Student: The target is a Tevenvirinae phage protein: MTDITKQELVWITPIEYADRYIVSAANRYFKADGSELIIPCVRHYSREHHHIIDLLLESGQIQSKMAYDLNQGFIDQYSNYWTRKEALIIATNANQIGRHRPKTWPEDELFSEDLY

The starting binder is an antibody Fv: VH: QVQLQQSGAELVRPGASVTLSCKASGYTFADYEMHWVKQTPVHGLEWIGTILPGLDDTAYNQKFKGKAILTAGKSSSTAYMELRSLTSEDSAVYYCTGNYHSHYYWGQGTLVTVSA VL: DVVMTQTPLSLPVSLGDQASISCRSSQSLLNPDGESALHWYLQKPGQSPNLLIYKVSSRFSGVPDRFSGSGSGTDFTLKISRVEAEDLGVYFCSQALQVPFTFGGGTKLEIK

Structure prediction before any mutation:
């Protein structure tokens, strides 16, 4: 085990984040059996997204049309879901922060307006 | 700065209805959820429900269904809560609280007193 | 419903003491991603609740670093390393993982 100084750890990106980038905001919903449905969105409360959610609720595919807190996240190019905190790490590593807009507050979470 | 300004105290008779308001400033009101919370000494803080103002969509704590009706005026950036069929059990301080960027901002509270 | 239980209900301290407040949920708040929607608020006398800590351990803007949050699953702790007069009031934990959102009963931090 190399000497793990705090300075050396700052330069190491966890391997599961290393080759990823954020492609979209997404909300996480749950079916009756507890399995997830990850639905991409422009913003977490965008109108287009809500229309899709209404159809899914009417058909019984999801149990609630609200996505709160940790269920408002992002997806990468492999379609994996990431929370705001995780997605910030990915977007920072992929140099996506600050390209179009300054980072919004708080600094430790990603928001869709940080990207577009 | 995010600010939530609530309407003034209400003194009302049993059986009546009252509508409380919560005016938001400092962020895009329509894009973020607004919650209402009841506070009493006996029961502490109780979540009443949520409105998504841009979508005019709501979710309620089952305990408050039929008691509270949440609406919003998007152009005025104001959330409303109607409390119906008031009884002494409805006497409380009522707060709005808005979730903007993972942070919950609270209004100053509105005291409702139900007295014969 | 997820029941949030705080202990102690009252916590008398001297200024400069360390304080520790416990919050326990009746169900795990651990999400598959390892995060929890567990938040801490301070309600000072005559005021509304104000956010202190969000998502277990993240301090809200302007919250001094003497406040720290920790925990996982069902057991969470708020610590104040050196209590100051401005820290007095009632502390609440809350969960925002599942509806209905629920709050702890509160812990009153007061001077001995």
């Amino acid at each position: 085990m190399t000497d793990i100084t705090k300075q050396e750890l700052v330069w190491i990106t966890p391997i599961e984040y290393a080759d990823r980038y954020i492609v979209s905001a997404a909300n996480r919903y749950f079916k009756a059996d507890g399995s997830e449905l990850i639905i991409p969105c422009v913003r977490h409360y965008s109108r287009e997204h809500h229309h899709i959610i209404d159809l899914l609720l009417e058909s019984g595919q999801i149990q609630s049309k609200m996505a709160y807190d940790l269920n408002q996240g992002f997806i990468d190019q492999y379609s994996n879901y990431w929370t705001r905190k995780e997605a910030l790490i990915i977007a920072t590593n992929a140099n996506q922060i600050g390209r179009h807009r300054p980072k919004t507050w708080p600094e430790d979470e990603l928001f869709s307006e940080d990207l577009y | 700065q995010v600010q939530l300004q609530q309407s003034g105290a209400e003194l009302v008779r049993p059986g009546a209805s009252v509508t409380l308001s919560c005016k938001a400033s400092g962020y895009t009101f329509a894009d973020y959820e607004m919650h209402w919370v009841k506070q009493t000494p006996v029961h502490g803080l109780e979540w009443i429900g949520t409105i998504l103002p841009g979508l005019d969509d709501t979710a309620y704590n089952q305990k408050f269904k039929g008691k509270a009706i949440l609406t919003a005026g998007k152009s005025s950036s104001t959330a409303y809560m109607e409390l119906r069929s008031l009884t002494s059990e409805d006497s409380a301080v009522y707060y709005c609280t808005g979730n903007y960027h993972s942070h919950y901002y609270w209004g100053q509270g509105t005291l409702v007193t139900v007295s014969a | 419903d997820v029941v949030m239980t705080q202990t102690p209900l009252s916590l008398p301290v001297s200024l400069g003491d360390q304080a520790s407040i416990s919050c326990r949920s009746s169900q795990s708040l651990l999400n598959p991603d390892g995060e929890s929607a567990l938040h801490w608020y301070l309600q000072k006398p005559g005021q509304s609740p104000n956010l202190l800590i969000y998502k277990v351990s993240s301090r809200f803007s302007g919250v001094p670093d003497r406040f720290s949050g920790s925990g996982s699953g069902t057991d969470f702790t708020l610590k104040i390393s050196r209590v100051e007069a401005e820290d007095l009031g009632v502390y609440f934990c809350s969960q925002a993982l599942q509806v209905p959102f629920t709050f702890g009963g509160g812990t009153k931090l007061e001077i001995k």

Where do they meet?

Tutor: Structures and outcomes here all come from computation, not laboratory measurement. Numbering is sequential along each chain; HC and LC mark the binder's heavy and light chains, and unprefixed residues are the target's. HC CDR1 and CDR2 cover Y45 and M66, and surround Y68 together with LC CDR3. LC CDR1 meets R28, L70 and T83, while HC CDR3 and LC CDR2 reach W105 and E109.

Student: HC S102 hydrogen-bonds to E109, and framework LC Y54 to D108. Is HC S102E with LC Y54R a downgrade from the start?

Tutor: Yes, a predicted downgrade. The replacements form salt bridges with R84 and E109 respectively, but the glutamate also lies near D69 and E109, where repulsion may outweigh those gains.

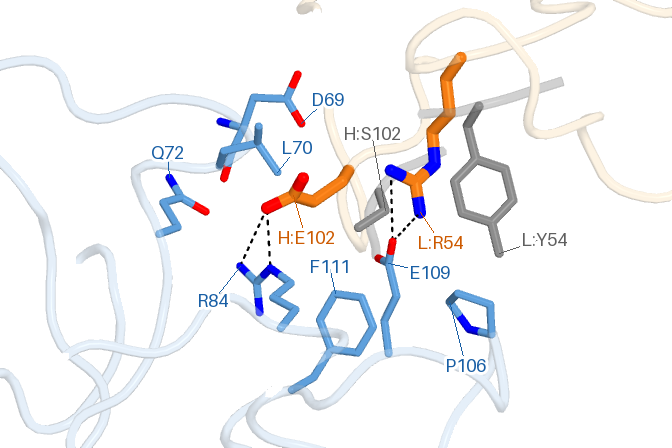
HC S102E and LC Y54R near D69, R84 and E109, with old side chains gray, new ones orange and target residues blue. Here and below, any dashes link polar atoms that lie close in one sampled model; a bond that most other predictions lack is treated as absent in the text.

Student: HC D57 touches H50 and pairs with K65; LC F101 rests against Y68. How would you rate HC D57E with LC F101L?

Tutor: Very harmful, most likely. The glutamate keeps K65 but approaches acidic D54, and the leucine loses Y68. Repulsion and lost aromatic packing could both contribute.

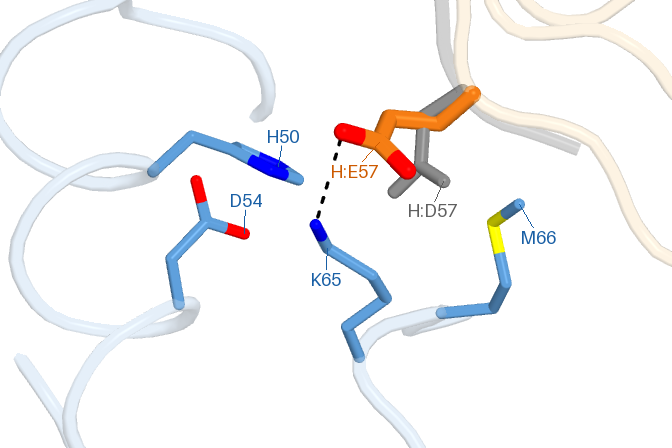
HC D57E beside H50, D54 and K65.

Student: HC T50 and LC V99 both touch Y68. HC T50P with LC V99K would impair recognition. True?

Tutor: True, predicted recognition is impaired. The lysine keeps Y68 and hydrogen-bonds to S64, while the proline touches M66 instead. Nearby HC CDR2 contacts disappear, suggesting that proline distorts the loop.

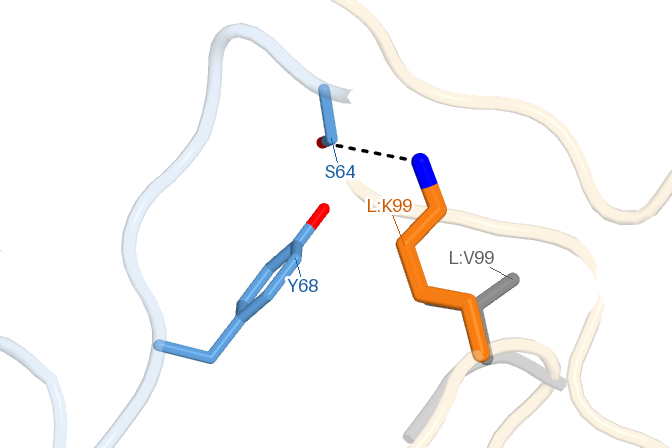
LC V99K beside S64 and Y68.

Student: HC E33 hydrogen-bonds to Y45 and Q72 and, like HC H35, touches Y68. What do HC E33M and HC H35W do to complex formation?

Tutor: They are predicted to leave it about unchanged, so the start remains the incumbent. The tryptophan finds no lasting contact, but methionine nestles among Y45, M66 and Y68, perhaps offsetting the lost hydrogen bonds.

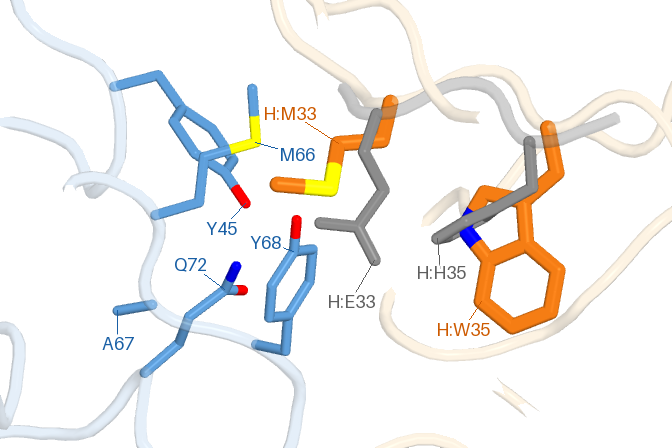
HC E33M and HC H35W near Y45, M66, Y68 and Q72.

Student: HC L55 lies against Y45, R47 and H50, HC D57 pairs with K65, and LC E35 touches L70, T83 and K85. With HC L55K, HC D57E and LC E35H, is the complex more or less stable?

Tutor: Far less stable, by prediction. The binder's placement is too uncertain for contacts to explain why.

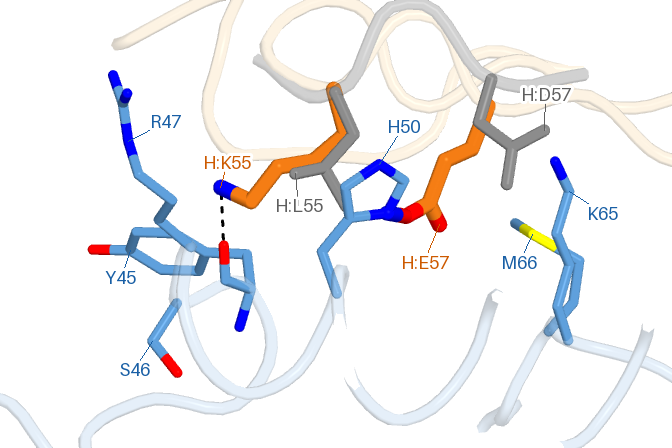
HC D57E and HC L55K near Y45, R47, H50 and K65.

Student: LC P32 only grazes E36, while HC N99 and LC L97 have no consistent target partner. Is binding impaired by HC N99H, LC P32R and LC L97T?

Tutor: Not at all; predicted binding is enhanced, and this design becomes the incumbent. The arginine pairs with E36, lies against F30 and hydrogen-bonds to the G34 backbone. The histidine meets D69, and the threonine brushes L70. Arginine's reach and charge plausibly help, though its effect isn't isolated.

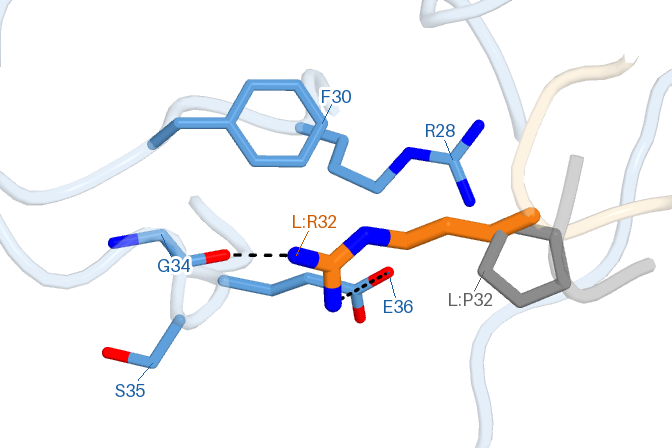
LC P32R beside F30, G34 and E36.

Student: HC E33 contacts Y45 and Y68, LC D33 pairs with R28, and LC E35 touches L70 and T83. Is combining HC E33I, LC D33Q and LC E35Q a downgrade?

Tutor: Yes, a large predicted downgrade. Isoleucine keeps the packing without the Y45 hydrogen bond, LC Q35 keeps both neighbours, and LC Q33 trades the salt bridge for a hydrogen bond. Since the earlier methionine design tolerates losing HC E33, I suspect the missing R28 charge pair or isoleucine's branched shape.

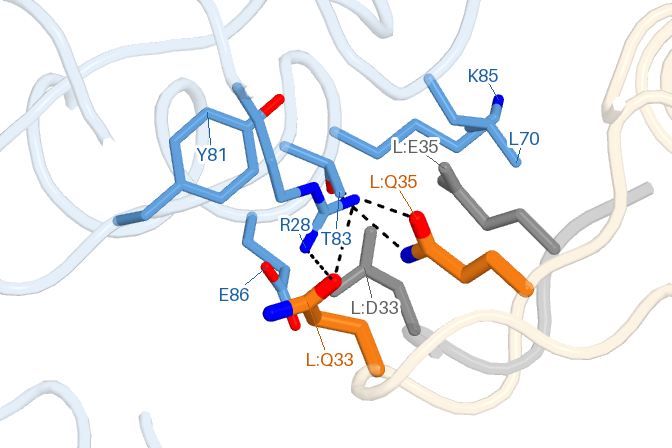
LC D33Q and LC E35Q near R28, L70, T83 and E86.

Student: HC L55 still covers Y45, R47 and H50, and LC F101 meets Y68. How do HC L55M and LC F101L rate?

Tutor: Harmful, most likely. Methionine exchanges Y45 for S46, and leucine again misses Y68, so poorer packing around these tyrosines may be responsible.

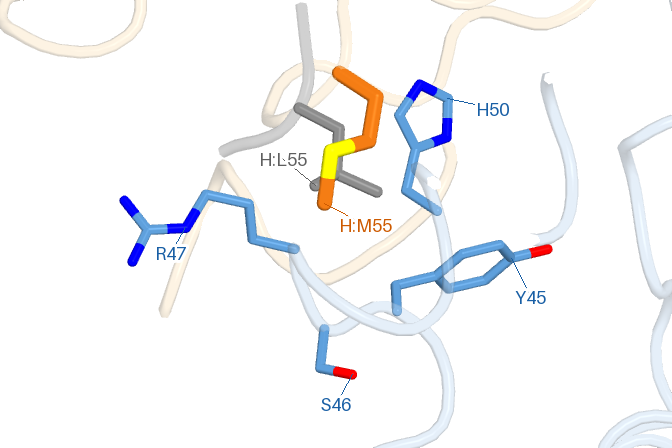
HC L55M beside Y45, S46, R47 and H50.

Student: LC E35 sits on L70 and T83; LC Q98 makes no regular contact. LC E35L with LC Q98H would impair recognition. True?

Tutor: Not true; predicted recognition improves, and both replacements join the incumbent. Leucine keeps the same neighbours, and histidine gains none. The contacts explain little, though a nonpolar side chain may suit L70 better than a charge does.

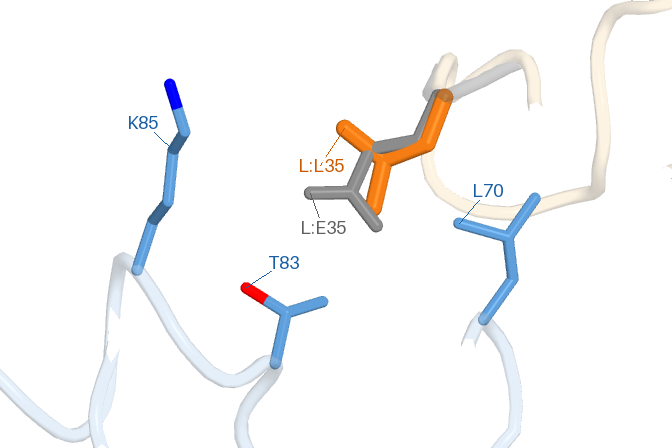
LC E35L beside L70, T83 and K85.

Student: HC H99 touches D69, LC R32 engages R28, F30, G34 and E36, and LC L35 covers L70 and T83. How do HC H99L and the reversions LC R32P and LC L35E affect complex formation?

Tutor: It is predicted to be disfavoured. HC L99 keeps D69 and glutamate adds a hydrogen bond to T83, but proline merely skims R28 and E36. Losing arginine's network and returning a charge beside L70 are plausible costs.

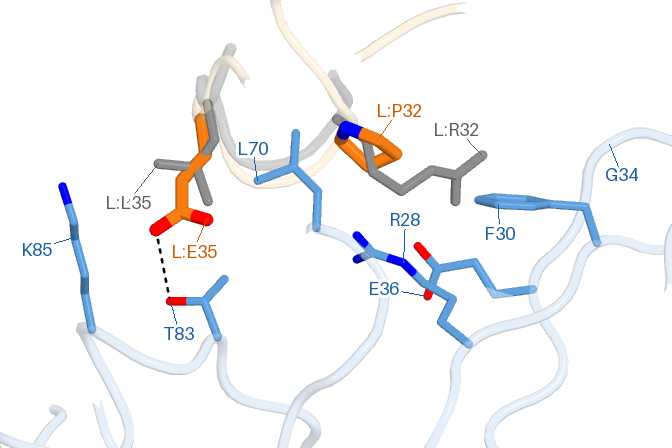
LC R32P and LC L35E near F30, E36, L70 and T83.

Student: HC L52 touches Y45 and M66, and LC F101 touches Y68. Would HC L52F with LC F101L make the complex more or less stable?

Tutor: Much less stable, as modelled. The new phenylalanine keeps both partners, but leucine loses Y68, as does HC E33. That recurring loss is suspect, and extra bulk in HC CDR2 may add to it.

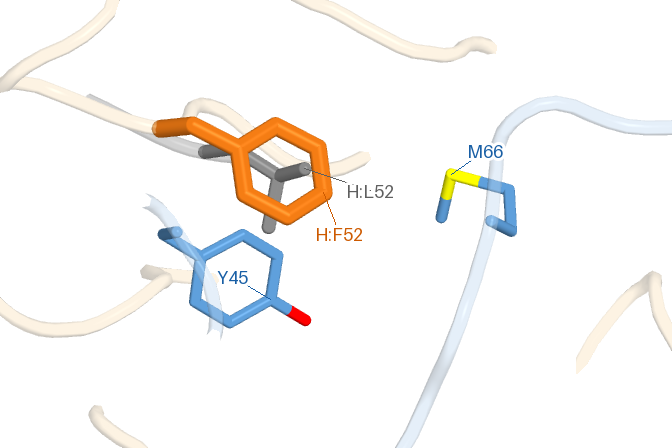
HC L52F beside Y45 and M66.

Student: HC Y32 hydrogen-bonds to E113, and LC A37 touches L70. Is binding impaired by HC Y32K with LC A37Y?

Tutor: Yes, predicted binding is severely impaired. No reliable arrangement emerges, so crowding by tyrosine in alanine's small space is only a guess.

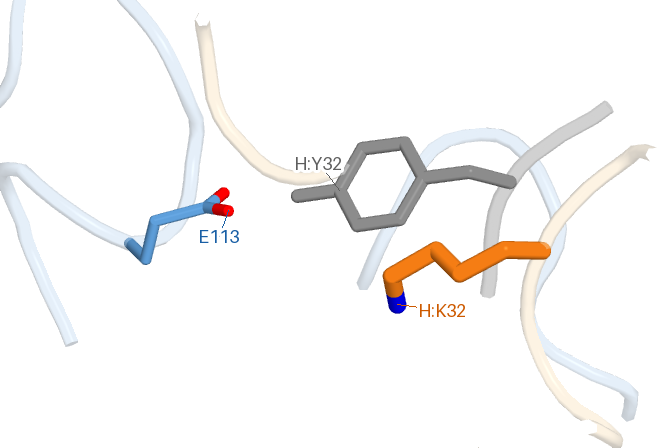
HC Y32K near E113, with the variant laid onto the earlier design's pose.

Student: HC A59 touches M66, and LC F101 meets Y68. Is HC A59K with LC F101Y a downgrade from the incumbent?

Tutor: Yes, a downgrade is expected. Tyrosine keeps Y68, but lysine only brushes M66 and Y68, and HC E33 and HC T50 both lose Y68. The added charge or hydroxyl may unsettle this cluster.

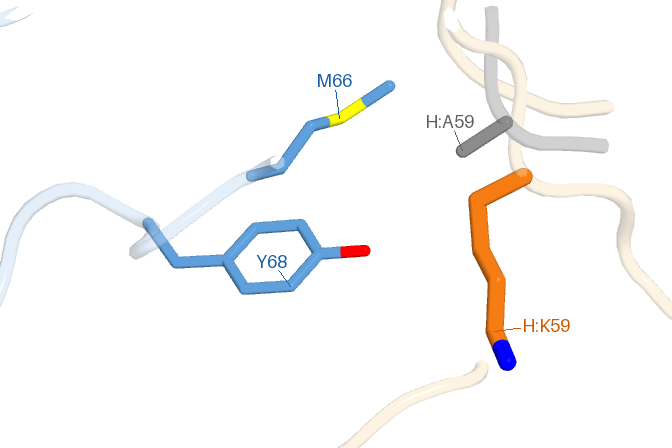
HC A59K beside M66 and Y68.

Student: HC L52 contacts Y45 and M66, and HC H103 lies against W105. How would you rate HC L52S with HC H103V?

Tutor: Beneficial, most likely, and both are kept. Serine retains only Y45, and valine retains W105. HC E33 regains its Q72 hydrogen bond, and HC T50 picks up M66 as HC A59 loses it. A smaller residue may let its neighbours settle, though valine could also contribute.

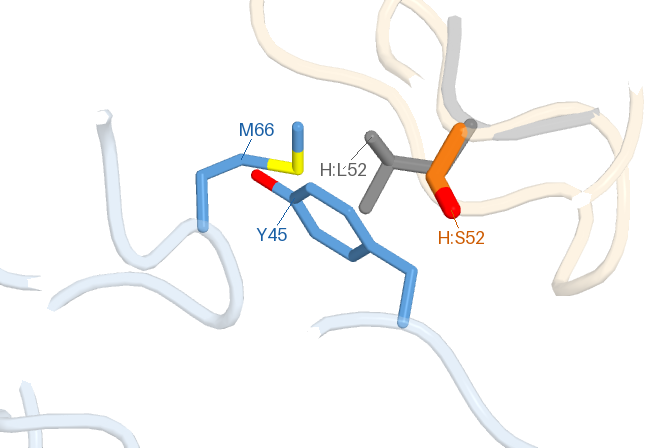
HC L52S beside Y45 and M66.

Student: Which design is best overall?

Tutor: This incumbent, with a confidently modelled interface and predicted binding far better than the start's: VH: QVQLQQSGAELVRPGASVTLSCKASGYTFADYEMHWVKQTPVHGLEWIGTISPGLDDTAYNQKFKGKAILTAGKSSSTAYMELRSLTSEDSAVYYCTGHYHSVYYWGQGTLVTVSA VL: DVVMTQTPLSLPVSLGDQASISCRSSQSLLNRDGLSALHWYLQKPGQSPNLLIYKVSSRFSGVPDRFSGSGSGTDFTLKISRVEAEDLGVYFCSQATHVPFTFGGGTKLEIK

It carries HC L52S, HC N99H, HC H103V, LC P32R, LC E35L, LC L97T and LC Q98H.

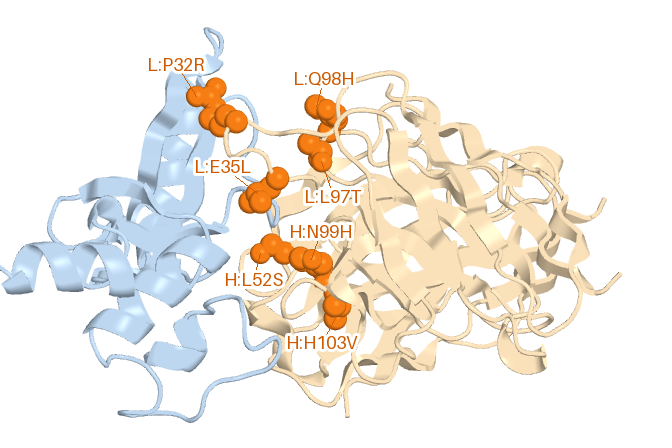
The final complex, with the target pale blue, the binder pale orange and side chains that differ from the start as orange spheres.

Student: What does this target want from a binder?

Tutor: The replacements come in groups, so individual preferences are inferences. The predictions favour aromatic LC F101 against Y68, small HC S52 and nonpolar HC L55 beside Y45, and nonpolar LC L35 and HC V103 on L70 and W105 respectively. They also favour complementary charges: LC R32 with E36, LC D33 with R28, and short HC D57 with K65. They argue against extra acid near D69 and E109, a longer acid near D54, proline or lysine at the HC CDR2 positions tried, and changes that strip the aromatic partner from Y68.